Antibody substitutions against a SPOR domain-containing protein from Sphingomonadales

Target: MDITKIEVPRERNEPVSPPPTLAHPARHWVQVATGKDISALAFDWRRIARKADKLLDGKGPFTTPWVEANRLLAGPYDTASAARLVVNQLKENGIDSFTFTSDAGQEIAPLD

Starting antibody Fv, numbered sequentially along each chain: VH: QVQLVQSGAEVKKPGSSVKVSCKASGYTSRSSLSHWVRQAPGQGLEWMGWIFPYYDITQYNEKFKGRVTITADKSTSTAYMELSSLRSEDTAVYYCARGPFWAGYWGQGTTVTVSS VL: DIQMTQSPSSLSASVGDRVTITCKASQNIYEELAWYQQKPGKAPKSLISSADYLQSGVPSRFSGSGSGTDFTLTISSLQPEDFATYFCQQYRNSPYTFGQGTKVEIK

Here is the predicted structure of the unmutated complex.
């Protein structure tokens, strides 16, 4: 999986990062699943990506905490409109999803 | 095809509780939340909270903290909202709704009147 | 909490008019905004999500635009069935607050 398009240094599990004022723009994502168990989300990704008929190729998986669970994300996409087009395309393949826009500097972790 | 049918109107005394039900027909996505929104007479809409039934995760408007409980029964596709310690200002139409974060489908509303 | 302020609070218009309603968020909500239509005695109906994405079954005369803090709902040619109150809602951060509403009346 060679899709870490985040402009910042390679993935790592640093506890504290540079201030969120670094010049990383908001990024646009498609949330394809939600789950408390990160390892279960890896299996969910494989199932969803297969059903998506290459729509998600090279676009994930990524996770970030949300409420008491985690978002399973595809992206990043260059614009909110680009992410919304993917949502529409996934719906045609029977996959419900929705867009999410991360804050500048928000950590979105790749999922192996 | 999703339809949401709510329980009937209720008249309650101050200090009591009300529990409104909302049965969905036509199963919705596992990414769908069950929201509760109320509207006092002549007023705007006020979000009360939601439940994510598949994961049993809730979020409440802190305005109602300690007074609202939202639950769901997945086997009957029914969501519930219970509001306790009722006051006259709780007189409103209570709506259930479903959607990711915006409410794509709405129940018909349940009028709750709180009067002495 | 994110406050949502709609303008105007009410308006009168004739059938065929272009109607514009604005919604301003007290902080950045990106595109995470929905528009609803509500007729008296009825539940709200979803019109638009993601600021500009028209919901299924909603007539194409409805459109939305904006991002960040400033948003617009436009009805390109007002029809008799469009007399209603319109609400915006942000769904960026809990609590998911609504605007106070804009009542559209026939002239």
């Amino acid at each position: 999986m060679d899709i870490t398009k985040i402009e910042v240094p390679r993935e790592r599990n640093e506890p504290v990062s540079p201030p969120p004022t670094l010049a990383h723009p908001a990024r646009h994502w498609v949330q394809v699943a939600t789950g408390k168990d990160i390892s279960a989300l890896a299996f969910d990704w494989r199932r969803i990506a297969r059903k998506a008929d290459k729509l998600l190729d090279g676009k994930g998986p990524f996770t970030t905490p949300w409420v008491e669970a985690n978002r399973l994300l595809a992206g990043p996409y260059d614009t909110a409109s680009a992410a919304r087009l993917v949502v529409n395309q996934l719906k045609e393949n029977g996959i419900d999803s929705f867009t999410f826009t991360s804050d500048a500097g928000q950590e979105i972790a790749p999922l192996d | 095809q999703v339809q949401l049918v709510q329980s009937g109107a209720e008249v309650k005394k101050p200090g009591s509780s009300v529990k409104v039900s909302c049965k969905a027909s036509g199963y919705t996505s596992r990414s769908s939340l069950s929201h509760w929104v109320r509207q006092a007479p002549g007023q705007g809409l006020e979000w009360m909270g939601w439940i994510f039934p598949y994961y049993d995760i809730t979020q409440y408007n802190e305005k109602f903290k300690g007074r609202v409980t939202i639950t769901a029964d997945k086997s009957t596709s029914t969501a519930y909202m219970e509001l306790s310690s009722l006051r006259s200002e709780d007189t409103a139409v209570y709506y259930c709704a479903r959607g990711p974060f915006w409410a794509g489908y709405w129940g018909q509303g349940t009028t709750v009147t709180v009067s002495s | 909490d994110i406050q949502m302020t709609q303008s105007p609070s009410s308006l009168s218009a004739s059938v065929g008019d272009r109607v514009t309603i604005t919604c301003k968020a007290s902080q950045n909500i990106y595109e995470e905004l929905a528009w609803y239509q509500q007729k008296p005695g009825k539940a709200p109906k979803s019109l638009i999500s993601s600021a500009d994405y028209l919901q299924s079954g909603v007539p194409s005369r409805f459109s939305g635009s904006g991002s960040g803090t400033d948003f617009t709902l436009t009805i390109s040619s007002l029809q008799p069935e469009d007399f209603a109150t319109y609400f915006c809602q942000q769904y960026r951060n809990s609590p998911y607050t609504f605007g106070q509403g804009t009542k559209v009346e026939i002239k």

Every structure here, and every gain, loss or tie in binding, is a computational estimate rather than a measurement.

1. Problem: What is the predicted effect of heavy P100S on binding, relative to the starting design, our first incumbent? Solution: None. In CDR-H3, heavy Pro100 rests against target Phe98, which serine only grazes. Heavy Phe52 picks up Phe98 and heavy Ser31 hydrogen-bonds to the target Asp96 backbone, perhaps compensating. The incumbent stays.

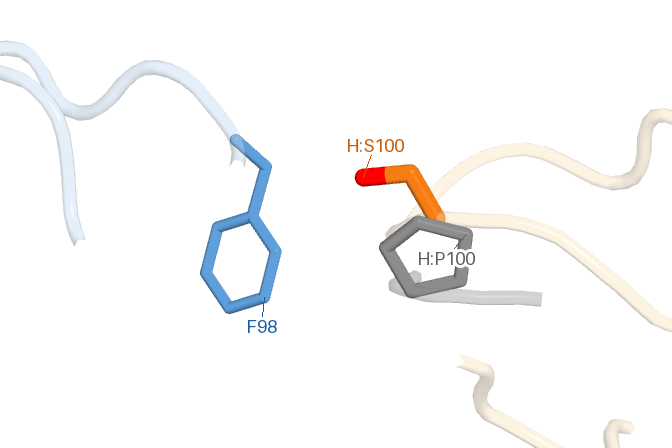
Heavy P100S beside target Phe98, with the old side chain gray, the new one orange and target residues blue. Only one of the repeated predictions is pictured each time, with dashes for its possible hydrogen bonds; only those that persist from model to model count as bonds in the text.

2. Problem: Does light R92V leave predicted affinity intact? Solution: No, it drops sharply. In CDR-L3, light Arg92 forms a salt bridge with target Asp103 and a hydrogen bond to the target Thr101 backbone. Valine's short, nonpolar side chain can make neither, and the mutant cannot be placed reliably on the target.

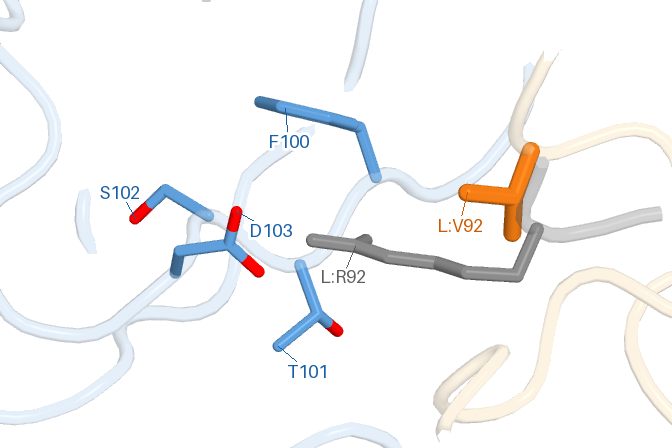
Light R92V near target Thr101 and Asp103.

3. Problem: Is light E32I predicted to improve or worsen binding? Solution: Worsen it, greatly, with no dependable complex emerging. Light Glu32, in CDR-L1, only brushes target Thr99, Phe100 and Thr101, so its contacts do not explain so large a loss.

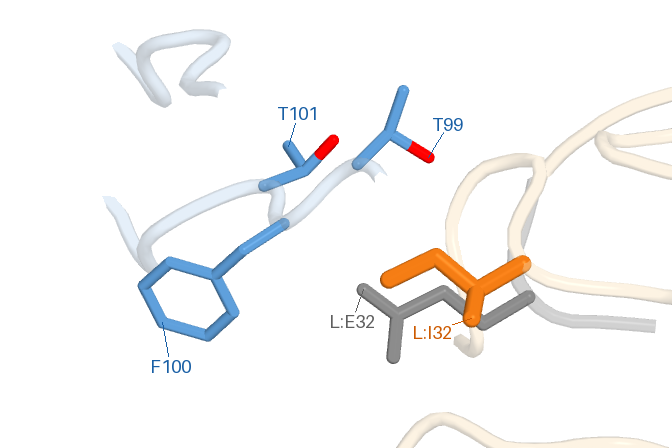
Light E32I near target Thr99, Phe100 and Thr101.

4. Problem: Is modelled binding impaired by light Y53F + light R92L? Solution: Yes, severely, and the mutant's placement is uncertain. Phenylalanine lacks the hydroxyl that light Tyr53, in CDR-L2, offers target Asn88, while leucine cannot pair with target Asp103. The earlier valine mutant makes losing light Arg92 the likelier cause, but this pair cannot separate the two.

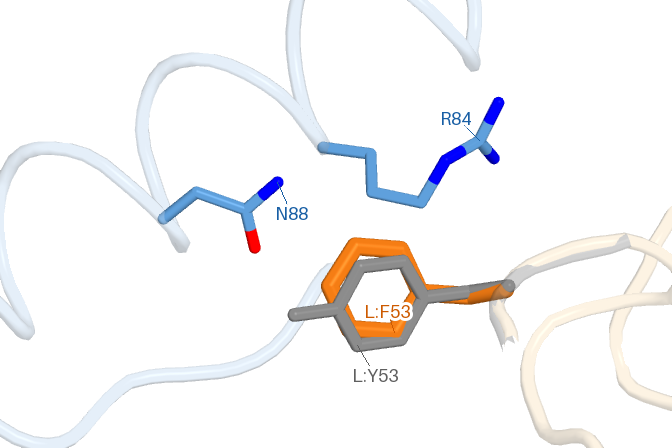
Light Y53F near target Arg84 and Asn88, with the mutant laid onto the earlier design's pose.

5. Problem: Compared with the incumbent, does heavy P100T + light Y53N have better predicted binding? Solution: No, it is on a par. Threonine keeps proline's contact with target Phe98. Asparagine still lies against Arg84 on the target helix but loses tyrosine's packing and hydrogen bond with target Asn88, suggesting that these are dispensable here. The incumbent stays.

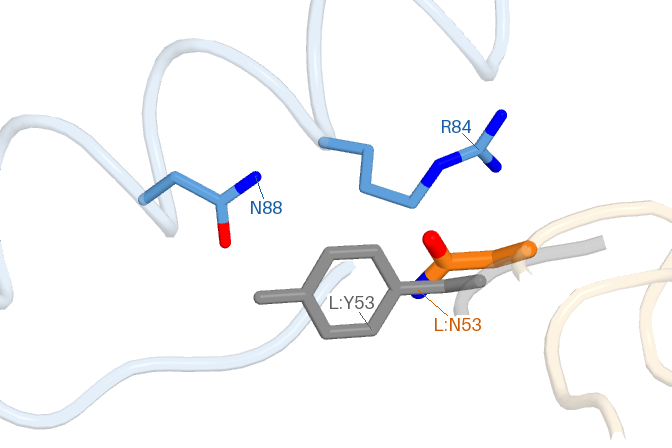
Light Y53N near target Arg84 and Asn88.

6. Problem: Would heavy I57D be expected to raise or lower binding? Solution: Lower it, most likely. In CDR-H2, heavy Ile57 leans on target Lys36, and aspartate adds a salt bridge to that contact. However, heavy Pro100 loses target Phe98, and heavy Phe101 loses both Phe98 and target Trp66. The new charge pair apparently cannot repay that lost hydrophobic packing.

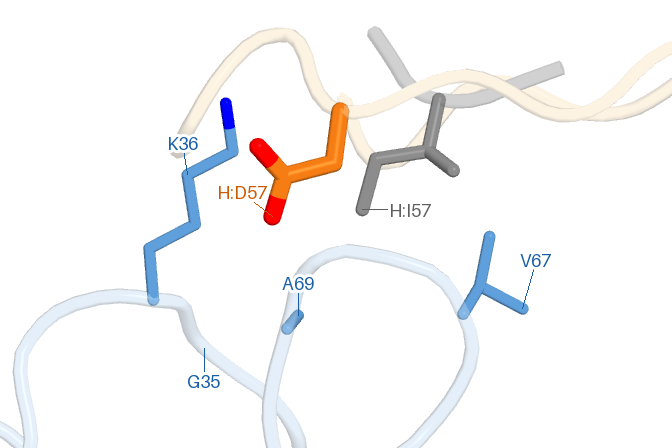
Heavy I57D near target Lys36, Val67 and Ala69.

7. Problem: What is the predicted effect of light Y53K on binding? Solution: Decline. Lysine still touches target Arg84 but brings a positive charge close to it, and tyrosine's contacts with target Asn88 disappear. Since the asparagine mutant also gives up Asn88 without harm, repulsion is the more plausible cause.

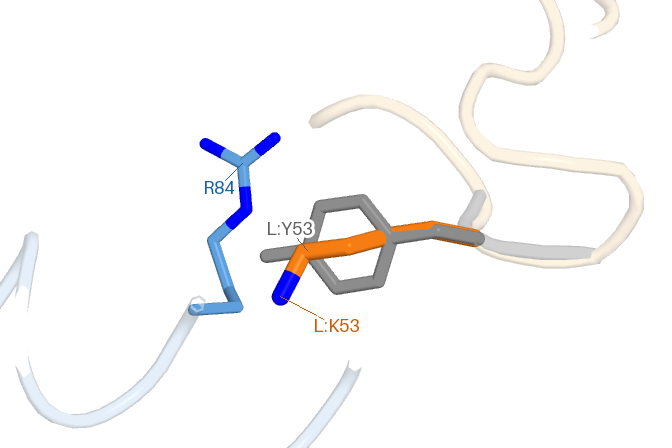
Light Y53K beside target Arg84, with the old binder laid onto the new pose.

8. Problem: Does light Y53S leave predicted affinity intact? Solution: Yes, it is about the same. Serine keeps contact with target Arg84 and lets go of target Asn88. This lone substitution supports the idea that the position needs no ring and accepts a small, neutral side chain. With no gain, the incumbent keeps tyrosine.

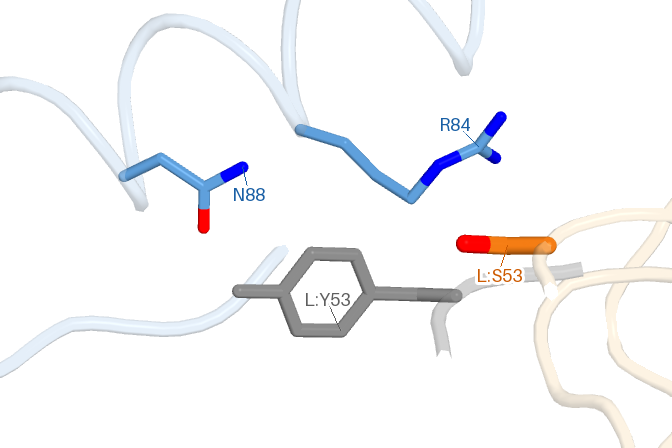
Light Y53S near target Arg84 and Asn88.

9. Problem: Is heavy S31L predicted to improve or worsen binding? Solution: Neither; it looks neutral. Heavy Ser31, in CDR-H1, has no consistent contact with the target, whereas leucine reaches target Val32, Ala33 and Phe98. There seems to be room for a larger hydrophobic group, but filling it brings no clear benefit, and serine stays.

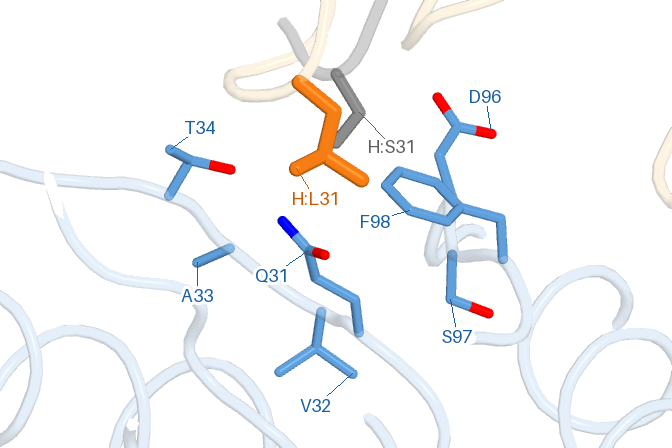
Heavy S31L near target Val32, Ala33 and Phe98.

10. Problem: Is modelled binding impaired by heavy Y55L? Solution: Not at all; it is enhanced. In CDR-H2, heavy Tyr55 hydrogen-bonds to the target Thr34 backbone and covers target Gly35. Leucine gives up that bond but fits along Thr34, Gly35 and Lys36, and its own backbone bonds to Lys36. A smaller side chain may let the loop settle more snugly where the target strand ends. This mutant becomes the incumbent.

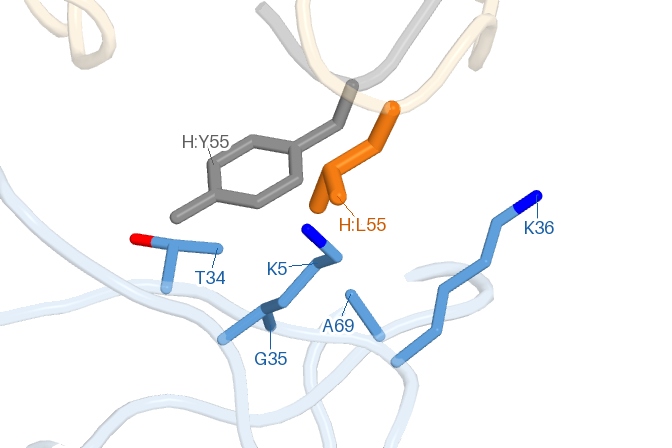
Heavy Y55L near target Thr34, Gly35 and Lys36.

11. Problem: Compared with the new incumbent, does heavy P100G have better predicted binding? Solution: No, binding declines. Glycine scarcely meets target Phe98, heavy Trp102 loses that ring too, and heavy Leu55 no longer packs against target Lys36. Serine also makes little contact with Phe98 yet is tolerated, so glycine's extra backbone flexibility may be the difference.

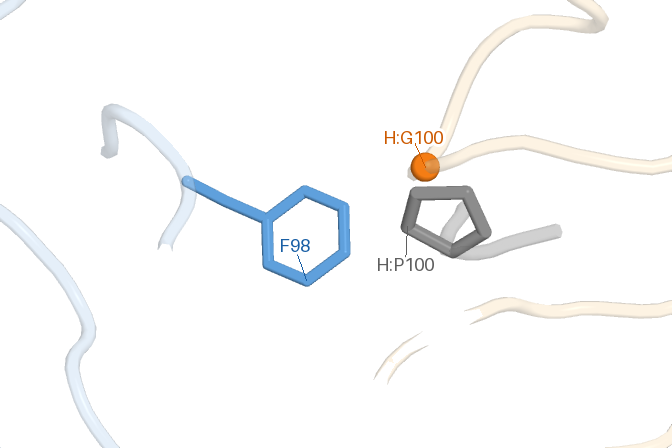
Heavy P100G beside target Phe98.

12. Problem: Would heavy R30Y + light Y30I be expected to raise or lower binding? Solution: Lower it, and by a lot, leaving no trustworthy pose. Heavy Arg30, in CDR-H1, has no lasting target contact. Light Tyr30, in CDR-L1, lies against target Ala26, Thr101 and Asp103 and hydrogen-bonds to Asp103. Isoleucine lacks both ring and hydroxyl, making it the stronger suspect, though the pair does not isolate it.

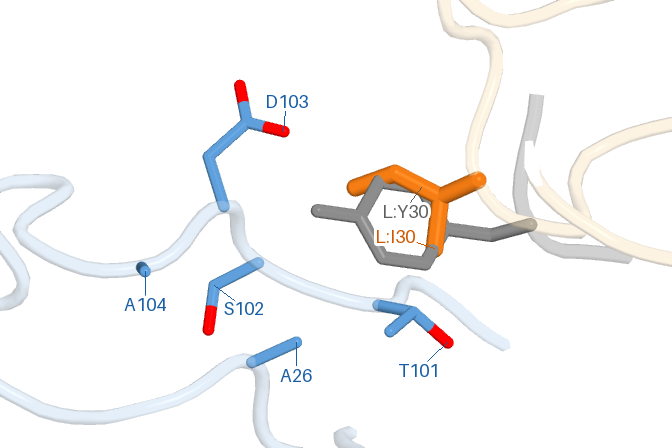
Light Y30I near target Ala26, Thr101 and Asp103.

13. Problem: What is the predicted effect of light Y30L on binding? Solution: Decline. The loss is large. Leucine keeps only target Thr101, giving up Ala26 and Asp103. The antibody shifts, and even heavy Leu55 loses its hold on target Lys36. Tyrosine's broad ring and hydrogen bond appear to help position the whole binder.

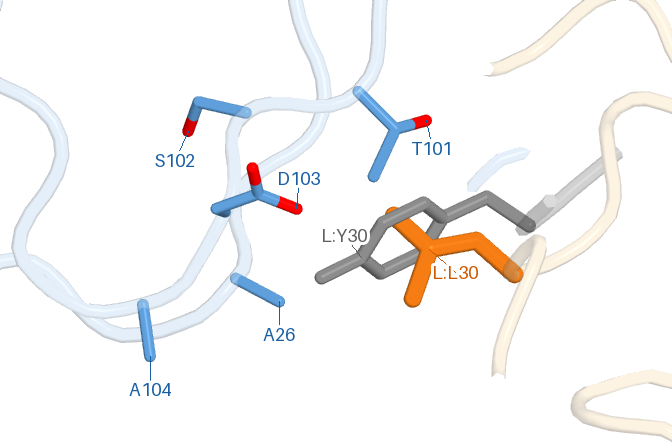
Light Y30L near target Ala26, Thr101 and Asp103.

14. Problem: Does light S50D leave predicted affinity intact? Solution: Yes, it is essentially unchanged. At this CDR-L2 position, aspartate keeps serine's hydrogen bond to target Thr99 and adds packing and a salt bridge with target Arg84. Elsewhere, heavy Trp102 loses target Phe98. Light Asp52 already pairs with Arg84 in the starting design, so a second acid may add little. The incumbent stays.

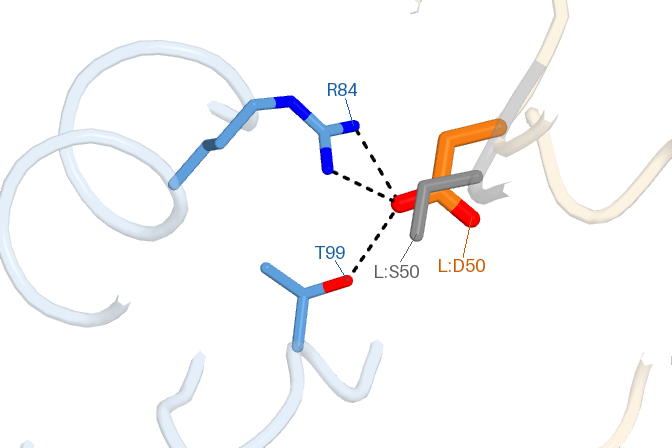
Light S50D near target Arg84 and Thr99.

15. Problem: Is heavy F52M + heavy F101L predicted to improve or worsen binding? Solution: Improve it. In CDR-H2, methionine keeps phenylalanine's contacts with target Thr34 and Trp66. In CDR-H3, the incumbent's Phe101 touches target Gln31 and Trp66, whereas leucine touches Trp66 and Phe98. Heavy Trp50 loses Trp66. More pliable aliphatic side chains may fit this aromatic patch better, but neither substitution can be credited alone. Both enter the incumbent.

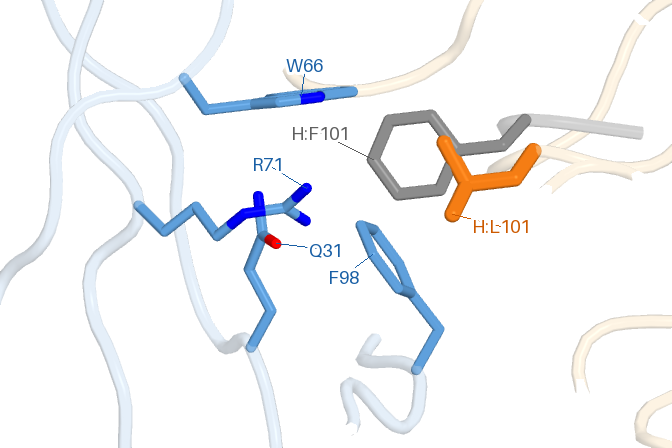
Heavy F101L near target Gln31, Trp66 and Phe98.

16. Problem: Is modelled binding impaired by light E32R? Solution: Yes, badly. In this incumbent, light Glu32 hydrogen-bonds to the target Thr101 backbone. Arginine does too, but light Arg92 loses its own bond there. Perhaps glutamate's negative charge helps hold Arg92 in place, a role that neither arginine nor the earlier isoleucine could fill.

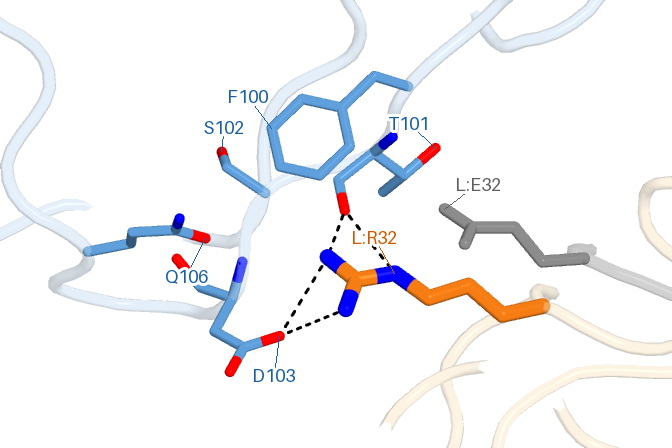
Light E32R near target Thr101 and Asp103.

17. Problem: Compared with the incumbent, does heavy L55P have better predicted binding? Solution: Yes, binding improves. Proline keeps leucine's packing on target Thr34 and Gly35 and its backbone bond to Lys36, and now packs against Lys36 as well. The heavy Asp56 backbone also bonds to Lys36, and heavy Trp50 regains target Trp66, though heavy Ile57 loses Lys36. Proline may stiffen the loop in a shape that suits the target. This mutant becomes the incumbent.

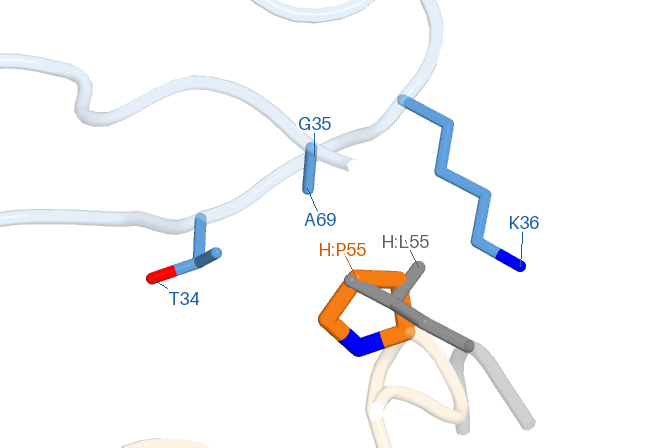
Heavy L55P near target Thr34, Gly35 and Lys36.

The best design overall carries heavy F52M + heavy Y55P + heavy F101L, with the light chain unchanged. Its modelled interface is confident, and it is predicted to bind far better than the starting design.

Final sequence: VH: QVQLVQSGAEVKKPGSSVKVSCKASGYTSRSSLSHWVRQAPGQGLEWMGWIMPYPDITQYNEKFKGRVTITADKSTSTAYMELSSLRSEDTAVYYCARGPLWAGYWGQGTTVTVSS VL: DIQMTQSPSSLSASVGDRVTITCKASQNIYEELAWYQQKPGKAPKSLISSADYLQSGVPSRFSGSGSGTDFTLTISSLQPEDFATYFCQQYRNSPYTFGQGTKVEIK

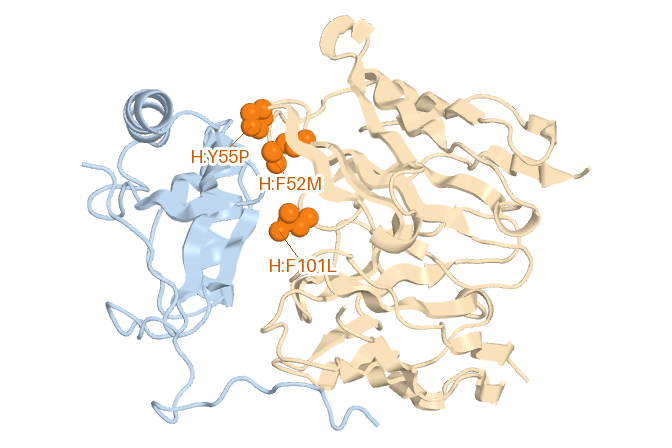
The whole final complex, with the target pale blue, the binder pale orange and side chains that differ from the start as orange spheres.

What does this target want? Around target Thr101 and Asp103, the predictions favor keeping three light-chain residues: Tyr30 for its ring and hydroxyl, Glu32 for its acidic group, and Arg92 for its salt bridge and hydrogen bond. Every mutant that replaces one of them fares far worse.

On the heavy chain, the predictions favor hydrophobic fit. Along target Thr34 to Lys36, position 55 does better with leucine than tyrosine, and better still with proline. Around target Trp66 and Phe98, methionine at 52 and leucine at 101 are favored as a pair. Heavy 100 accepts proline, serine or, in a double mutant, threonine, and light 53 accepts small neutral residues.

The predictions argue against glycine at heavy 100, aspartate at heavy 57, and a positive charge at light 53 beside target Arg84. Neither added salt bridge brings a predicted gain, so judge a new contact together with whatever the rest of the interface gives up.